# A minibinder on the helical face of a metal/formaldehyde-sensitive repressor

The binder covers a largely helical surface of the metal/formaldehyde-sensitive transcriptional repressor. Leucines and other nonpolar side chains make up much of this surface, alongside histidines, a tyrosine and several charged residues. The binder has 66 residues and three helices.

Target sequence: MTQRDKEKQKLIARIKRIRGQVDSIERLLTADDDCADILMLLANIRGGINGLMAEVLEDHIRHHLGEGSPELTAELSEDLIDLVRAYLK

Starting binder sequence: MEKALGKIRKFISALQTMLREDPGGRNAPVARILLAIAQDSLTDVRKAKAPESSPKAEAFIRDFSN

A model of the two together, with the target as the first chain:
């Protein structure tokens, strides 16, 4: 199993966790449950999505973006990754 | 703060150039996403200098400037 296959499996595990949290929200809404629990799950889902987005963008920056722009040096690419992660917190 | 603004302007310039030179290329969809992030980040940095700066903008500047 390659390193990229392992990273893909980690991303898939994260999306499965998010799917479970979405299912939980549906159950809480059906039961007319407390909005605080629903808001907590929504906050967790947002964080999970932001994390996934950051990982997908980082992979693209490292493996593809430099091919399209000589101006985007390795050092500038690392700074761009840092920006993406700060933005998606 | 000036270092963060300088970096963000460099990102915007590089991404805009990439989109102008190869608008149908493999990187174009991702470059558009990154450009939007960089432009939003530039706005957030400018708001942090204002008297009404938000805690999010100030936290972002601390994290990115270090």
């Amino acid at each position: 199993m390659t390193q990229r296959d392992k990273e893909k499996q980690k991303l898939i595990a994260r999306i499965k966790r998010i799917r479970g949290q979405v299912d939980s929200i549906e159950r809480l809404l059906t039961a007319d449950d407390d909005c605080a629990d629903i808001l907590m799950l929504l906050a967790n889902i947002r964080g999970g999505i932001n994390g996934l987005m950051a990982e997908v963008l980082e992979d693209h920056i490292r493996h593809h973006l430099g091919e399209g722009s000589p101006e985007l040096t390795a050092e500038l690419s690392e700074d761009l990754i840092d920006l993406v992660r700060a933005y998606l917190k | 703060m000036e270092k963060a603004l300088g970096k963000i302007r460099k990102f915007i310039s590089a991404l805009q150039t990439m989109l102008r030179e190869d608008p149908g290329g493999r990187n174009a969809p991702v470059a558009r996403i990154l450009l939007a992030i960089a432009q939003d980040s530039l706005t957030d940095v400018r708001k942090a200098k204002a008297p009404e700066s938000s805690p999010k903008a100030e936290a972002f500047i601390r994290d990115f400037s270090n």

All structures and effects described here come from computation, and none from experiment. Each candidate adds one mutation to the baseline, the best design up to that point.

## The first and third helices

What happens if binder Asp63, in the third helix, is trimmed by Asp63Ala?

Prediction: The mutation is predicted to be tolerated, and the baseline stays. Aspartate forms a salt bridge with target Lys89, whereas alanine has no lasting partner. Elsewhere, binder Ser41 gains contact with target Leu83 and binder Phe64 loses target Asp82, so gains and losses may roughly cancel.

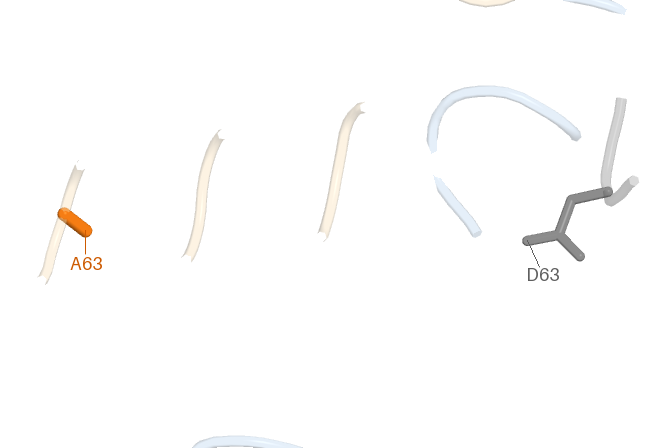
Asp63Ala, with the old side chain gray and the new one orange; target residues, blue in close-ups, are too distant to appear here. The close-ups each come from a single predicted structure, whose polar contacts are dashed; only those that persist from model to model count as bonds in the text.

How does Phe11Ile fare, exchanging a ring in the binder's first helix for a branched side chain?

Prediction: It is predicted to strengthen binding greatly and becomes the baseline. Both side chains lie against target Leu76, Asp79, Leu80 and Leu83, but new contacts appear around them: binder Ile8, Ala14 and Leu34 now meet target Leu83, Glu71 and Leu80, respectively. The smaller isoleucine probably lets the helices settle together more snugly.

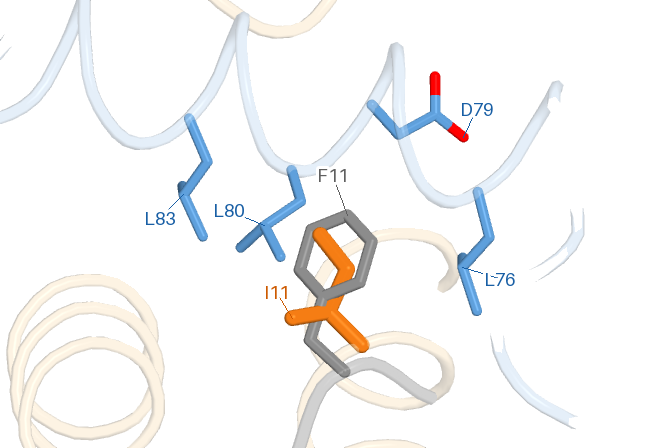
Phe11Ile among target Leu76, Asp79, Leu80 and Leu83.

What does a bulky ring do at binder position 63, in Asp63Trp?

Prediction: This candidate scores below the baseline. Tryptophan rests against target Ala86 but gives up the salt bridge to Lys89. Contact with so small a nonpolar group apparently does not repay the lost charge pair.

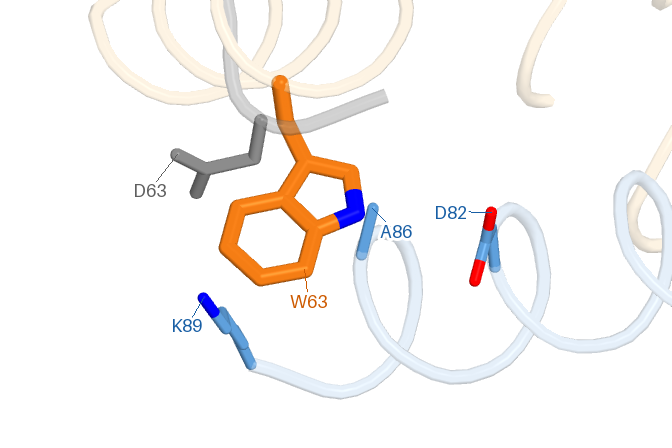
Asp63Trp beside target Asp82, Ala86 and Lys89.

And if binder position 11 shrinks further, with Ile11Val?

Prediction: Valine is expected to reduce affinity. Isoleucine spans target Leu76, Asp79, Leu80 and Leu83, while valine reaches only Leu80. Although binder Leu15 also picks up that leucine, the shorter side chain seems to leave the patch underfilled.

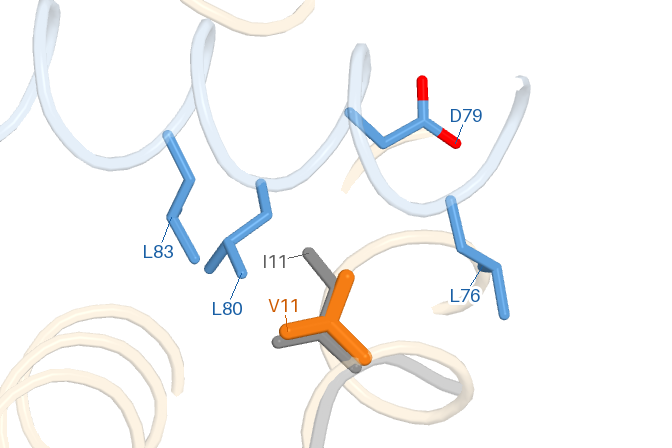
Ile11Val with target Leu76, Asp79, Leu80 and Leu83.

## Polar groups around the interface

In the binder's second helix, what follows from making an acid nonpolar through Asp40Leu?

Prediction: The calculation disfavors it. Aspartate both touches target Tyr87 and forms a hydrogen bond with it. Leucine keeps the contact, but its side chain cannot accept a hydrogen bond, which likely explains the loss.

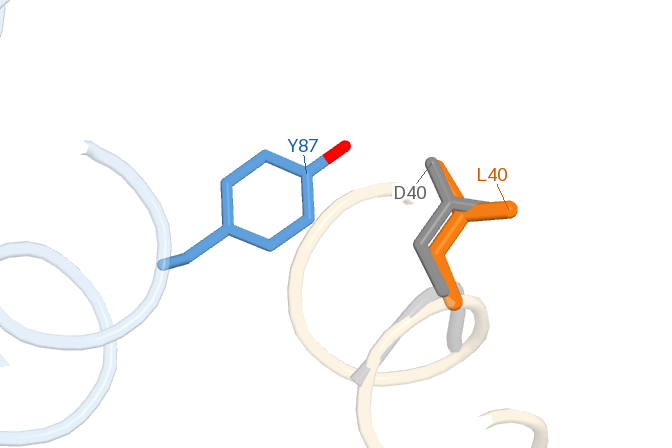
Asp40Leu next to target Tyr87.

How does a more polar ring compare in the binder's third helix, with Phe64His?

Prediction: The mutation is predicted to weaken binding. Phenylalanine covers target Asp82 and Leu83; histidine adds a hydrogen bond to Asp82 but leaves Leu83. Binder Lys56 also gains contact with target Tyr87, including a hydrogen bond to its backbone. Nonpolar cover here appears to be worth more than these bonds, which must compete with water.

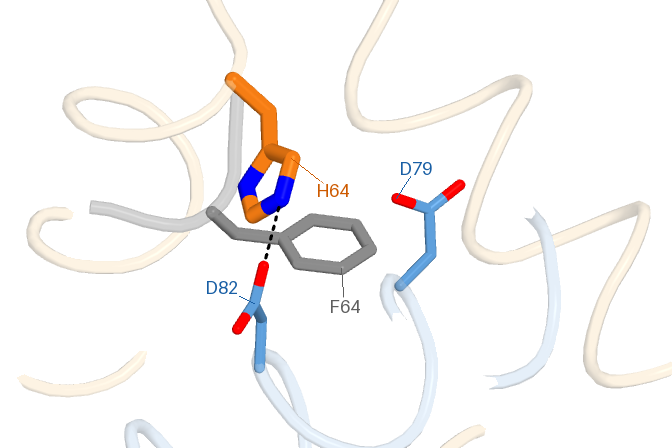
Phe64His near target Asp79 and Asp82.

Does it matter which positive side chain sits in the loop after the binder's first helix, as in Arg26Lys?

Prediction: Expected affinity is essentially unchanged, and arginine stays. Neither side chain holds a persistent target contact in this comparison, so there is probably little to gain or lose.

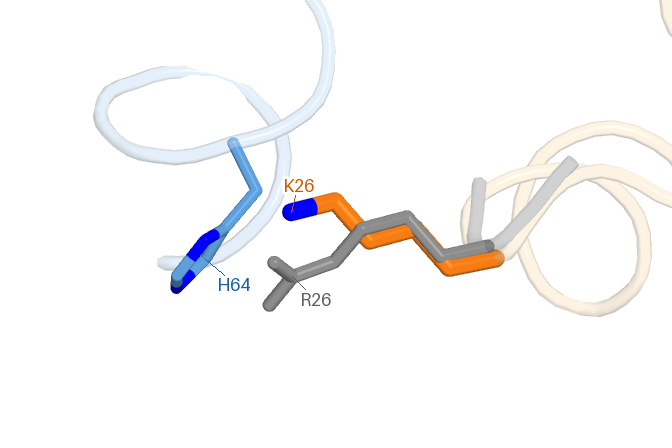
Arg26Lys in the vicinity of target His64.

## The middle of the second helix

What comes of Ile37Met, which gives the binder a longer, unbranched side chain?

Prediction: It is expected to enhance affinity and is carried into the baseline. Isoleucine touches only target Tyr87, while methionine also reaches Met53, Leu57 and Leu88. Its length and flexibility plausibly let it fill a nonpolar space between the target's helices.

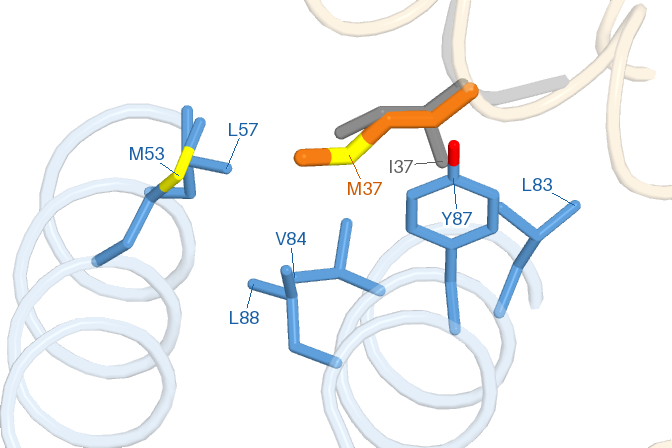
Ile37Met surrounded by target Met53, Leu57, Leu83, Val84, Tyr87 and Leu88.

One turn away on the binder, what is the effect of Leu34Glu?

Prediction: The change is predicted to be damaging. Leucine contacts target Leu57, Ile61 and Leu80, and glutamate loses Leu57. Placing a charge among nonpolar side chains probably costs favorable interactions with water. Binder Glu21 also comes near the like charge of target Glu71.

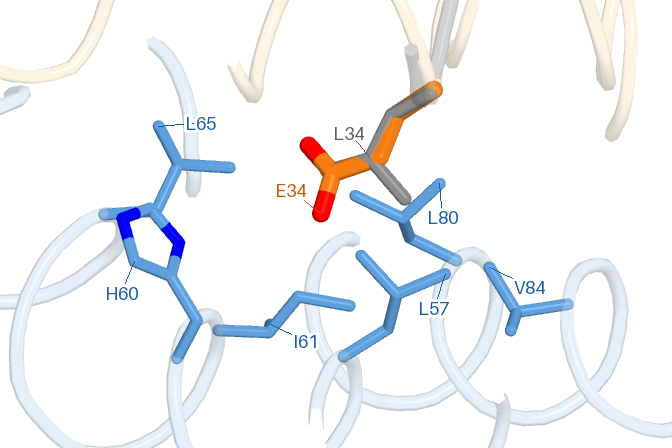
Leu34Glu with target Leu57, His60, Ile61, Leu65, Leu80 and Val84.

## The third helix and the loop before it

With Ile11 and Met37 now in the binder, how does Asp63Ala fare?

Prediction: This time it scores below the baseline. Alanine forfeits both the packing and the salt bridge with target Lys89, and binder Glu21 approaches target Glu71. Aspartate may matter more now that it also lies against the lysine: a mutation's effect can depend on the rest of the design.

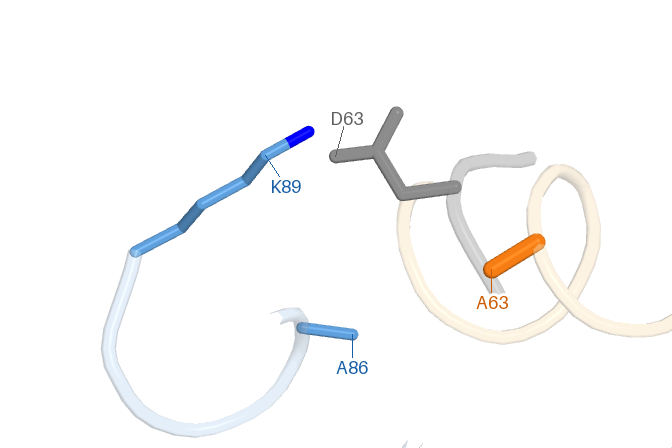
Asp63Ala beside target Ala86 and Lys89.

What happens when Pro51Gly replaces a rigid residue in a binder loop with a flexible one?

Prediction: The calculation favors it, and Gly51 joins the baseline. Neither residue keeps contact with the target. Elsewhere, binder Phe60 gains target Leu83 and binder Asp63 gains Ala86, while binder Ser41 leaves Leu83 and binder Glu21 nears target Glu71. A looser loop may help seat the third helix, though the contacts do not establish the cause.

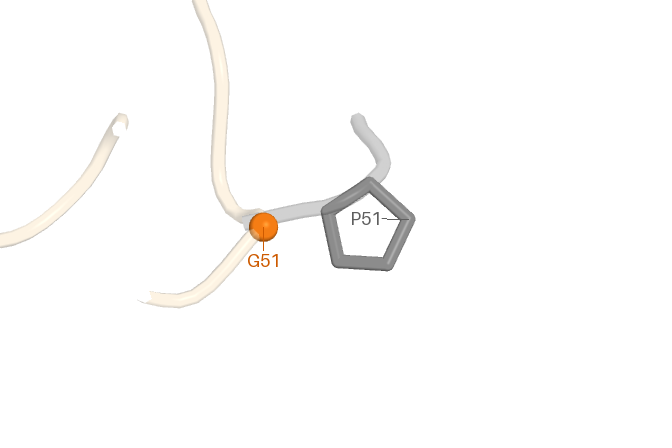
Pro51Gly, with no target residue near enough to draw.

## Contacts at either end of the interface

At the start of the binder's second helix, what does the shorter side chain of Asn27Ser do?

Prediction: It scores about level with the baseline and is not kept. Serine retains the hydrogen bond to target His60, but loses the one to the His64 backbone and the contact with Leu65. Binder Arg26 loses a salt bridge it has by now formed with target Glu67, and binder Ile33 parts from target Leu57. The contacts do not explain why this costs so little.

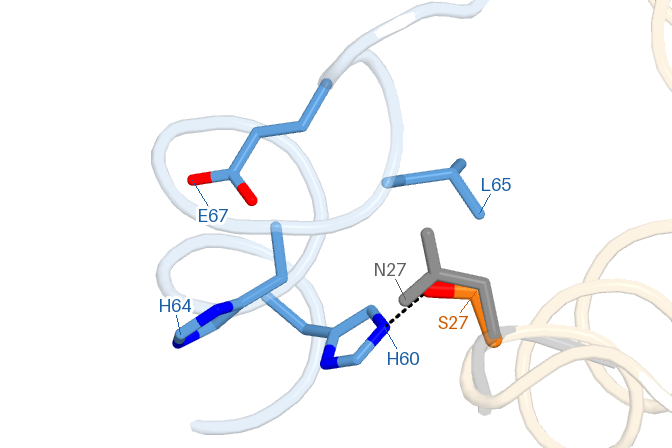
Asn27Ser with target His60, His64, Leu65 and Glu67.

What is the effect of Asp63Ala in a binder that also carries Gly51?

Prediction: Binding is predicted to weaken. Aspartate now touches target Ala86 as well as pairing with Lys89, and alanine does neither. Binder Ile33 and Phe60 also lose target Leu57 and Leu83, respectively, although binder Ser41 regains Leu83. The aspartate may help hold the third helix in place.

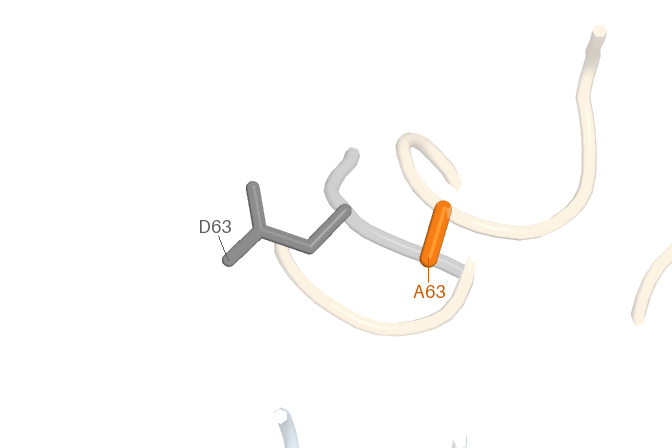
Asp63Ala, with the old binder overlaid on the new pose and no target residue close enough to show.

## Nonpolar contacts along the first two helices

Does the position of the branch matter at binder residue 11, in Ile11Leu?

Prediction: Leucine is predicted to be tolerated, with no clear gain, so isoleucine remains. Both contact target Leu76, Asp79, Leu80 and Leu83, and the mutation also brings binder Leu15 against Leu80. Taken with phenylalanine and valine, this suggests that size matters more than branching.

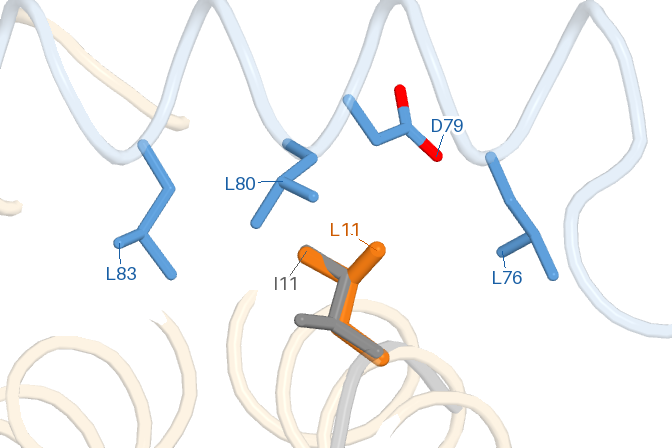
Ile11Leu against target Leu76, Asp79, Leu80 and Leu83.

How does methionine fare elsewhere in the binder's second helix, with Ile33Met?

Prediction: The calculation shows no real preference, and the baseline stands. Either side chain touches only target Leu57, so the extra reach finds no new partner. Binder Met37 loses target Met53 and binder Arg26 loses its salt bridge to target Glu67, without evident cost.

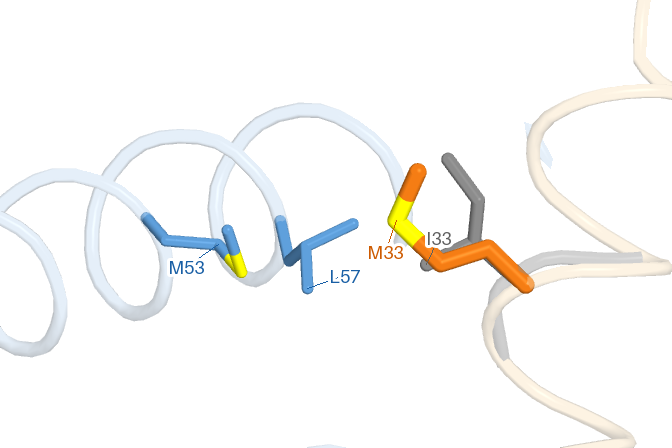
Ile33Met near target Met53 and Leu57.

What results from shortening a side chain in the binder's first helix with Met18Val?

Prediction: Little change in affinity is expected, and methionine stays. Valine keeps target Leu65 but loses Ser69 and Leu72. In possible compensation, binder Lys10 and Leu15 meet target Leu76 and Leu80, respectively, and binder Glu21 is no longer close to target Glu71.

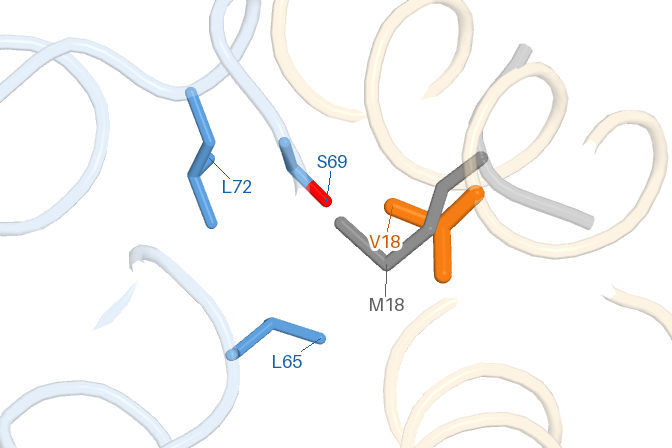
Met18Val with target Leu65, Ser69 and Leu72.

## The whole interface

The best design combines Phe11Ile, Ile37Met and Pro51Gly. It scores far above the starting binder, and its interface is modelled with confidence.

Final binder sequence: MEKALGKIRKIISALQTMLREDPGGRNAPVARILLAMAQDSLTDVRKAKAGESSPKAEAFIRDFSN

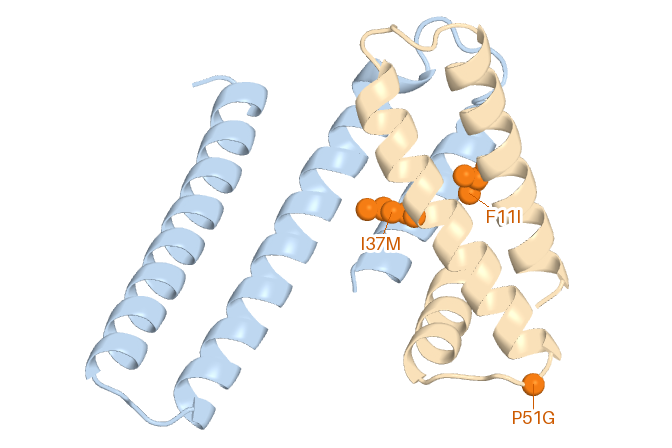
The final complex, with the target pale blue, the binder pale orange and the mutated positions marked by orange spheres.

The predictions favor a closely fitted nonpolar core. Binder position 11 does best with isoleucine or leucine against target Leu76, Leu80 and Leu83. Methionine at binder position 37 spans target Met53, Leu57, Tyr87 and Leu88, supported by leucine at 34 and phenylalanine at 64. Around this core, binder Asp40 and Asp63 supply a hydrogen bond to target Tyr87 and a salt bridge to Lys89. Glycine is preferred to proline at binder loop position 51, while positions 18, 26, 27 and 33 tolerate the substitutions tried.

The calculations argue against a binder side chain as large as phenylalanine or as small as valine at 11, a negative charge at 34, histidine at 64, and nonpolar replacements for the aspartates at 40 and 63.